User: A tryptophan in a loop marks the site on my target, AVIToxin-VAR1 from Varanus varius.

The target sequence is: AVITGACDKDLQCGEGMCCAVSLWIRSIRICTPLGSSGEDCHPLSHKVPFDGQRKHHTCPCLPNLVCGQTSPGKYKCLPEFKNVF

The starting 92-residue minibinder is: RRRIRRRIRRRRRRIRRILIYILYIIKYIYEYLIDFVEKNLKYVFRKREEGEEEEMEEAERLYEYNNKLIKILQILHQIHMIISILIKILSQ

The predicted pose of the binder on its target:
């Protein structure tokens, strides 16, 4: 069943969400929206769905986006540009 | 002028102390509620895995109750941040 609050696994959350660690209650996980364009991301985040328990508060980026480095130590969700002629 | 500045400094220090006490109270409530929510959610998710029918309705009620508590904890966190900023302002 799909839930929108506290969670244990990604699959419990609806589309466009992951089960990430809560920022203020790090011992619980909360269904969290995937990163949209320009939002901070963690380059080592597991793709949705992750069978294990996430250890970070950020979700991966939306499927159309990649987590790219914008400056040293700073990553943001960016559009994936393809070479199309 | 000197007397007015002394009054202002006394008032600022008193307000600052009150705010610090409020932060301690908020932190105590926050830590207690976090422990409570953690234990309840472990129970709820265990019952979902085990699939015990008779306790499922109680587990679902506890889940909804704890989601409300999580929202209250979010508000407490916001209040704590605001009070922390006020303390910084009153400190210079």
């Amino acid at each position: 069943a799909v839930i929108t609050g506290a969670c244990d696994k990604d699959l419990q959350c609806g589309e466009g969400m992951c089960c990430a660690v809560s920022l203020w209650i790090r011992s619980i996980r909360i269904c969290t929206p995937l990163g949209s364009s320009g939002e901070d991301c963690h380059p080592l985040s597991h793709k949705v769905p992750f069978d294990g328990q996430r250890k970070h508060h950020t979700c991966p980026c939306l499927p159309n986006l990649v987590c790219g480095q914008t400056s040293p130590g700073k990553y943001k969700c960016l559009p994936e540009f393809k070479n199309v002629f | 002028r000197r007397r007015i500045r002394r009054r202002i400094r006394r008032r600022r220090r008193r307000i600052r102390r009150i705010l610090i006490y409020i932060l301690y109270i908020i932190k105590y409530i926050y830590e207690y509620l976090i422990d409570f929510v953690e234990k309840n959610l472990k129970y709820v998710f265990r019952k979902r895995e085990e699939g015990e029918e008779e306790e499922m309705e109680e587990a679902e009620r506890l889940y909804e109750y704890n989601n409300k508590l999580i929202k209250i904890l979010q508000i407490l966190h916001q209040i704590h941040m605001i009070i922390s900023i006020l303390i910084k302002i009153l400190s210079q």

Expert: That is the target's W24, and two binder helices face the site. Every structure and outcome here is computed rather than measured, so real binding may differ. Each variant is compared with the baseline, the best design so far.

User: If we introduce Y30L in the binder, should we expect improvement?

Expert: No, expect a decline. Y30, in helix 1, hydrogen-bonds to the backbone of target W24. Leucine lacks the hydroxyl, which may be why this variant has no reliable placement.

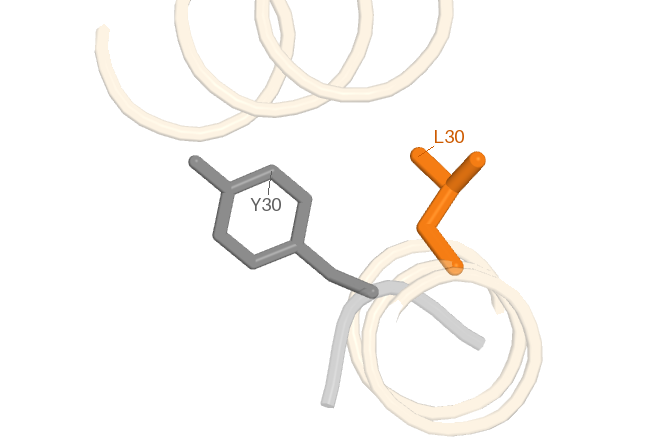
Y30L, with the old binder laid onto the new pose, old side chain gray and new orange; target residues, otherwise blue, are too distant to draw. Here and below, any dashes link polar atoms that lie close in one sampled model; the text follows the consensus of the predictions, so the two can differ.

User: Does predicted binding survive I34L, E38K and F45I intact?

Expert: No, it is expected to weaken. In helix 1, I34 touches target I25, E38 hydrogen-bonds to target S27, and F45 covers target A6, C7 and D8. The docking becomes uncertain, and no single replacement can be blamed.

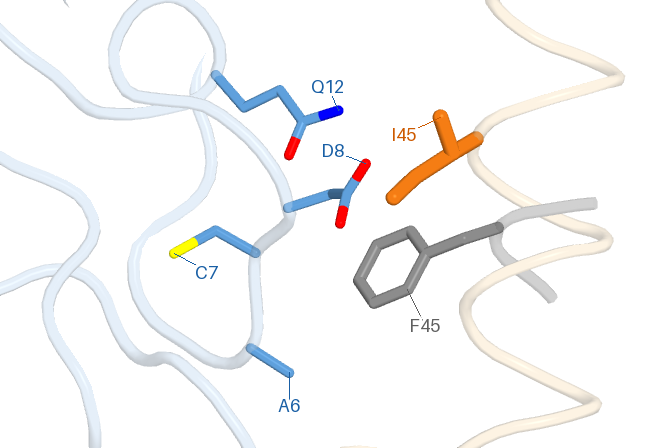
F45I with target A6, C7, D8 and Q12.

User: Is the Y63Q variant a stronger binder in the predictions?

Expert: No, it is predicted to be weaker. Y63, in helix 2, rests against target I3 and A6 and hydrogen-bonds to the A6 backbone. With glutamine no convincing arrangement emerges, perhaps because this baseline needs the ring's packing.

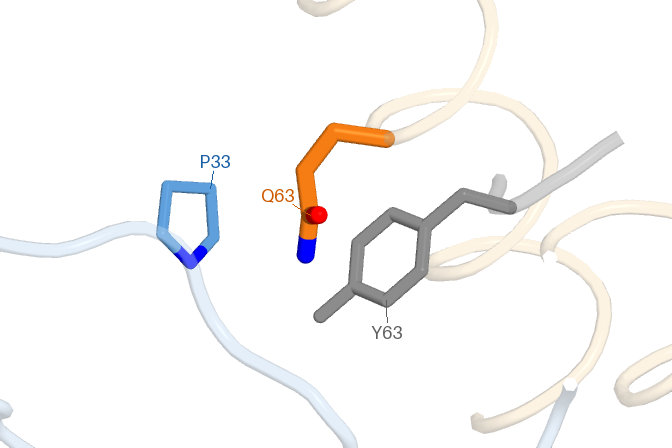
Y63Q with target P33, the old binder laid onto the new pose.

User: Is modelled binding preserved, improved or reduced following F45V?

Expert: Reduced, in the prediction. Valine is probably too short to span target A6, C7 and D8 as the ring does, and the binder's position becomes unclear.

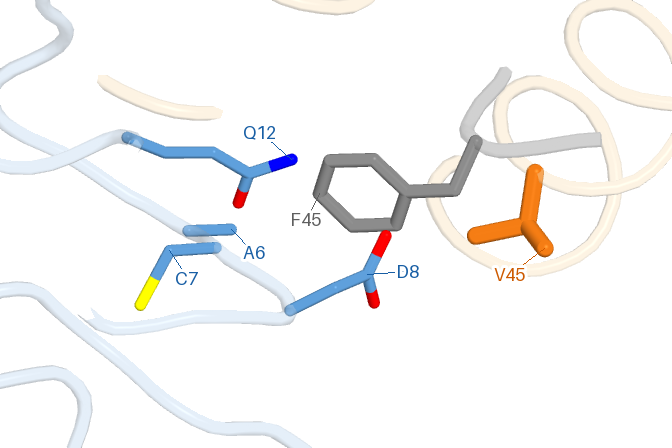
F45V with target A6, C7, D8 and Q12.

User: Are I20L, I34V and R48I together deleterious to predicted binding?

Expert: No, they are expected to be advantageous, and all three helix 1 replacements join the baseline. V34 keeps the contact with target I25. R48 only grazes target I3, while I48 and both residues at position 20 lack lasting contacts. These contacts don't explain the gain.

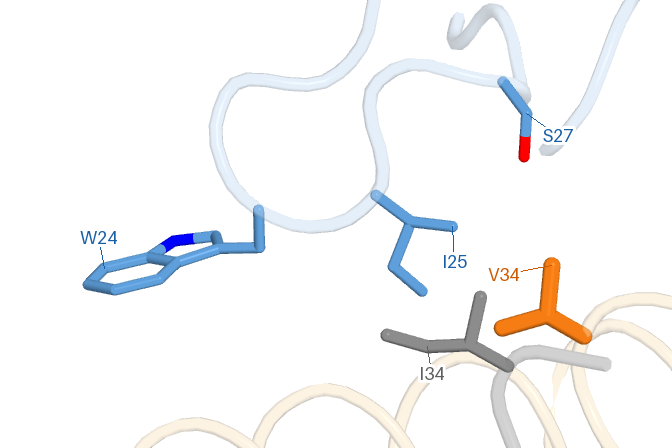
I34V with target W24, I25 and S27.

User: On this baseline, is computed binding worse or better with Y63Q?

Expert: Slightly better, as modelled, so Q63 is kept. Ring packing goes, and the hydrogen bonds shift from the backbone of target G5 and A6 to T4 and A6. Binder N67 also bonds to T4, while binder F45 gains packing against A6 and I48 against I3. Possibly I48 takes over the ring's job, which would explain why the same replacement now helps.

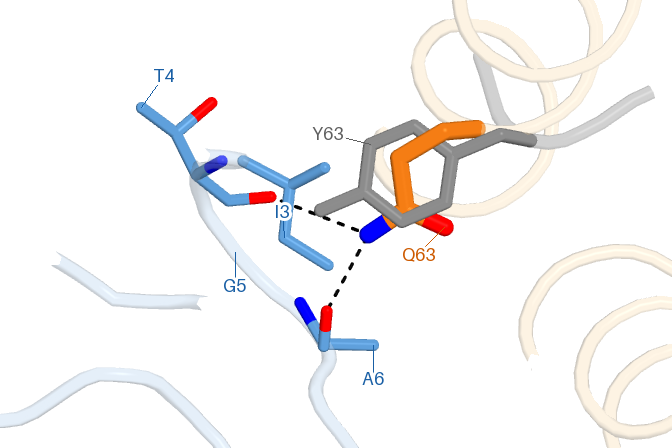
Y63Q with target I3, T4, G5 and A6.

User: If we introduce Q78P, should we expect improvement?

Expert: Yes, improvement is expected, and P78 enters the baseline. Either residue merely brushes target W24. Elsewhere, binder H77 gains a hydrogen bond to the W24 backbone, N67 meets target G5, and Q74 replaces L73 against target I25. Proline tends to distort helices, so it may subtly reposition helix 2.

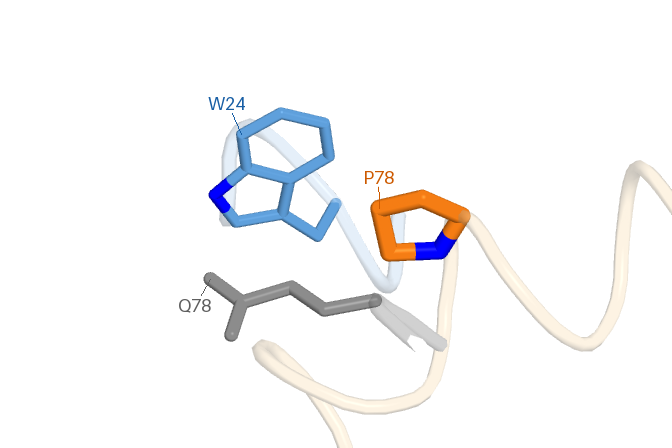
Q78P with target W24.

User: Does predicted binding survive L73M intact?

Expert: Yes, it is modelled as intact but no better, so L73 stays. This helix 2 leucine skims target I25, and methionine only skims W24, I25 and I28. Binder I70 gains contact with W24, while N67 loses target G5 and Q74 loses I25.

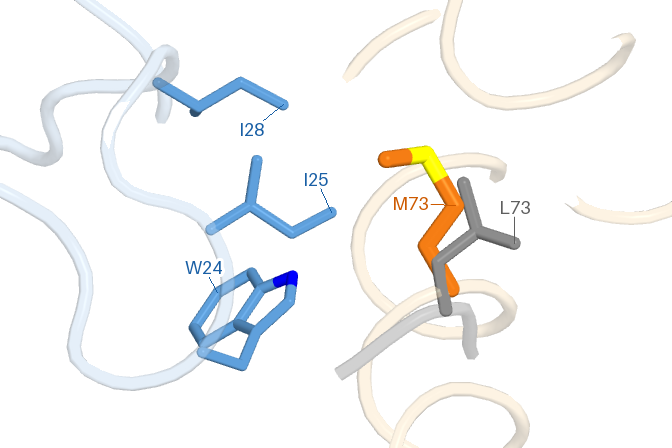
L73M with target W24, I25 and I28.

User: Is the V34L variant expected to bind more strongly?

Expert: No, it is predicted to bind about as well, and V34 remains. Valine lightly touches target I25 and S27, whereas leucine sits against I25. Binder E49 also gains a salt bridge to target K9, yet the added contacts bring no clear benefit.

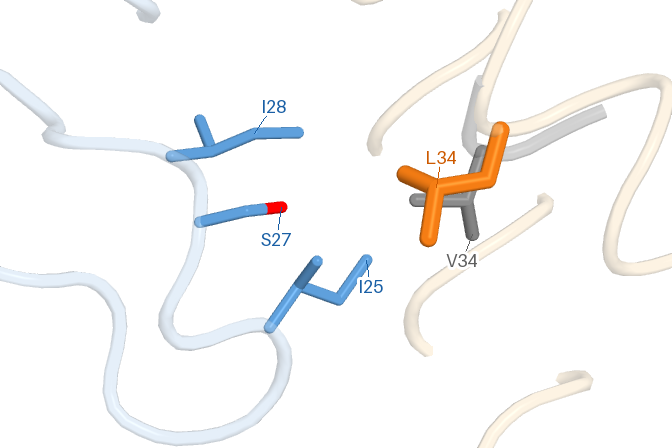
V34L with target I25, S27 and I28.

User: Is modelled binding preserved, improved or reduced following Q74F?

Expert: Preserved, by prediction, and the baseline stands. Q74, in helix 2, hydrogen-bonds to target S22 and lies against W24 and I25. Phenylalanine contacts all three plus target I30, but the S22 bond and binder H77's bond to W24 disappear. Extra packing may offset the lost bonds.

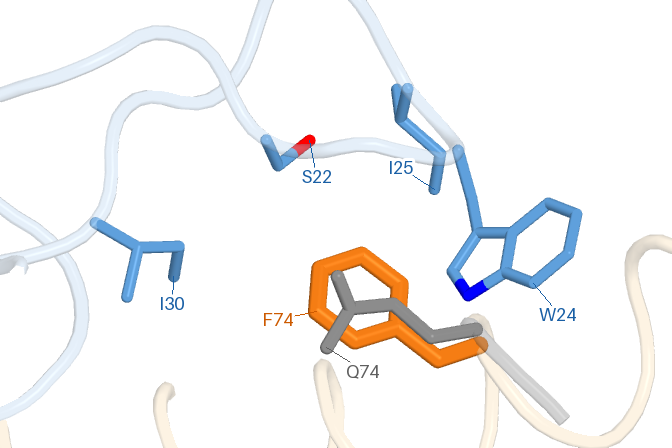
Q74F with target S22, W24, I25 and I30.

User: Is I70L deleterious to computed binding?

Expert: Yes, it is predicted to be deleterious. Both side chains reach target I28 from helix 2. Binder E38 and L73 gain packing, but N67 loses target G5 and Q74 loses target I25. The different branching may disturb neighbouring residues.

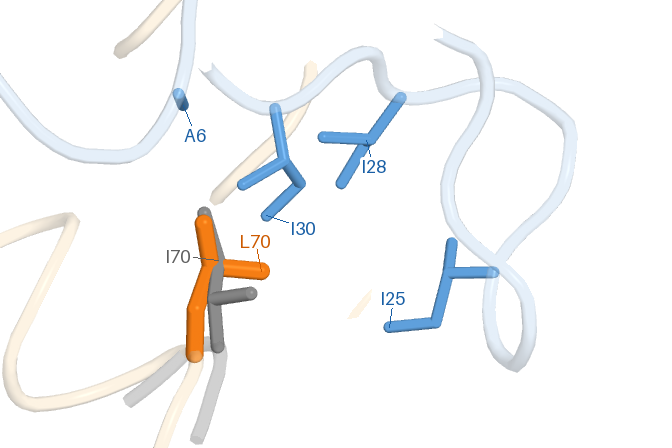
I70L with target A6, I25, I28 and I30.

User: Is predicted binding worse or better with the reversal Q63Y?

Expert: Worse, as computed, so Q63 stays. Tyrosine covers target I3, G5 and A6 and bonds to the G5 and A6 backbone, but both hydrogen bonds to target T4 vanish. Binder I48 also loses I3, and L41 loses target I28. In this setting the slimmer glutamine seems to fit better.

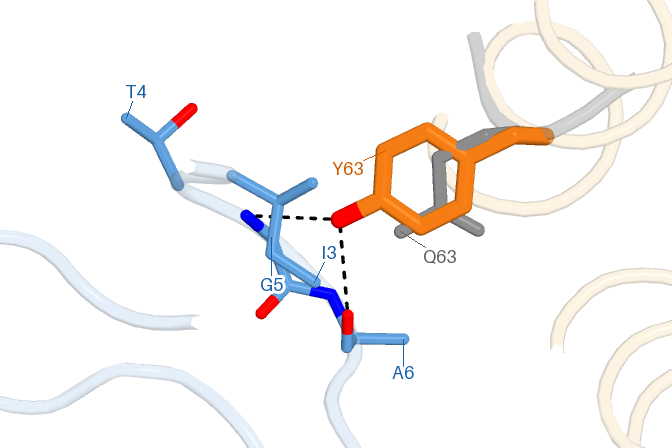
Q63Y with target I3, T4, G5 and A6.

User: If we introduce A59V, I70L and K71E, should we expect improvement?

Expert: No, expect no meaningful change, and none is kept. In helix 2, positions 59 and 71 make no persistent target contact before or after, and L70 still meets target I28. The other replacements may compensate for leucine, though the contacts don't show how.

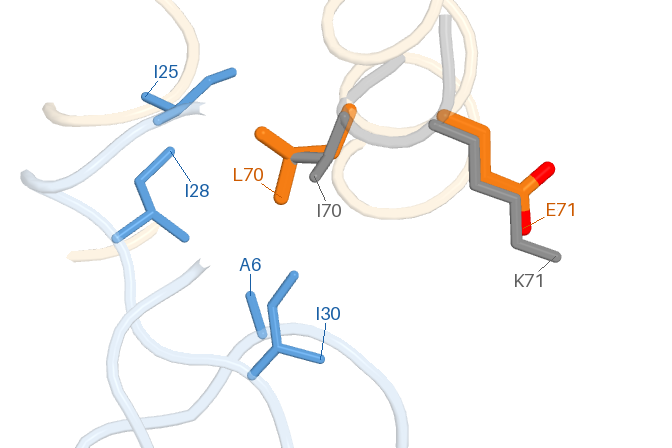
I70L and K71E with target A6, I25, I28 and I30.

User: Does modelled binding survive V37W intact?

Expert: No, it is predicted to weaken greatly. V37, in helix 1, just reaches target I28. Tryptophan leaves the complex without a dependable arrangement, plausibly because its bulk crowds the interface.

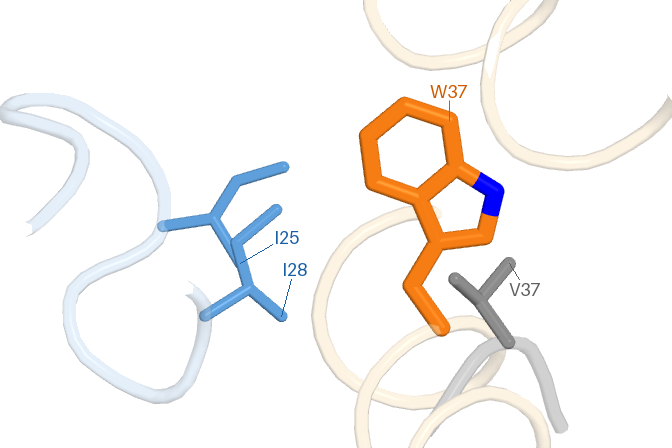
V37W with target I25 and I28.

User: Is the H77F variant predicted to be a stronger binder?

Expert: No, a weaker one is expected. Both rings lie against target W24 from helix 2, but phenylalanine cannot make histidine's hydrogen bond to its backbone. Binder Y30 picks up a bond to that backbone, apparently without making up the loss.

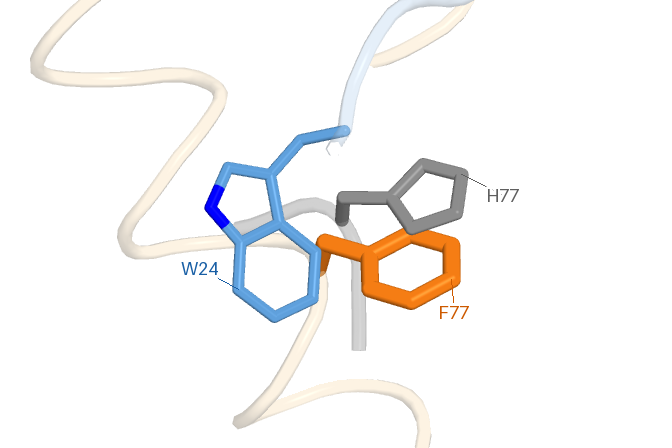
H77F with target W24.

User: Is computed binding preserved, improved or reduced following E55N, I70L and H80Y?

Expert: Reduced, according to the prediction. Helix 2 positions 55 and 80 have no stable target contact either way. L70 touches target W24 as well as I28, while binder N67 and Q74 lose the same packing as with I70L alone. Each replacement's share is unclear.

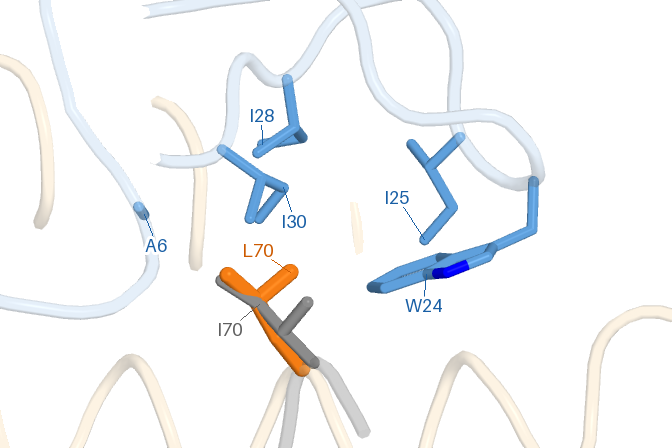
I70L with target A6, W24, I25, I28 and I30.

User: Are V34Q, F45N and G51N deleterious to predicted binding?

Expert: Yes, they are expected to be severely deleterious, and no trustworthy placement remains. Beforehand, V34 grazes target I25 and S27, F45 covers target A6, C7 and D8, and the binder's loop residue G51 has no regular contact. Losing the ring is a plausible cause, given F45V, but it is not isolated here.

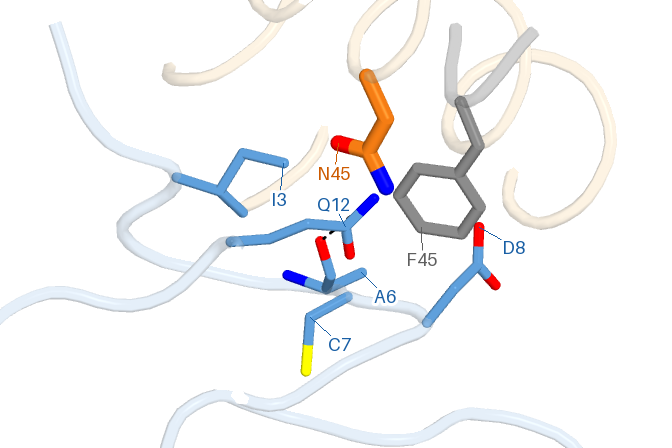
F45N with target I3, A6, C7, D8 and Q12.

User: Which design is best overall, and what does this target want?

Expert: The best carries I20L, I34V, R48I, Y63Q and Q78P. It is predicted to be far better than the start, with moderate confidence in its interface.

Its sequence is: RRRIRRRIRRRRRRIRRILLYILYIIKYIYEYLVDFVEKNLKYVFRKIEEGEEEEMEEAERLQEYNNKLIKILQILHPIHMIISILIKILSQ

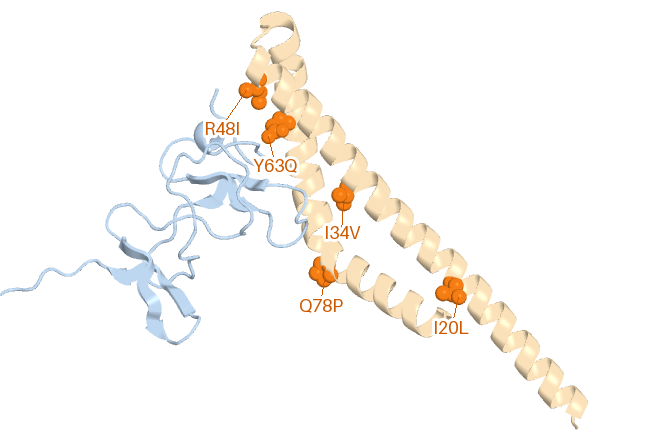
The final complex, target pale blue and binder pale orange, with side chains that differ from the start as orange spheres.

The predictions favor nonpolar packing combined with hydrogen bonds to the target's loop backbone. Binder F45 lays an aromatic ring over target A6, C7 and D8, while the aliphatic L41 and I70 meet target I28, and I48 meets target I3. The binder's Q63 and N67 amides bond to the backbone of target T4 and A6, though Q63 is favored only once I20L, I34V and R48I are present. Binder E38 bonds to target S27, and H77 supplies a ring that both touches and hydrogen-bonds to target W24, with P78 apparently helping indirectly.

The predictions tolerate leucine at binder position 34, methionine at 73, and either glutamine or phenylalanine at 74. They disfavor shrinking F45, placing tryptophan at 37, removing the hydrogen-bonding groups of Y30 or H77, and, in most settings tried, leucine at 70.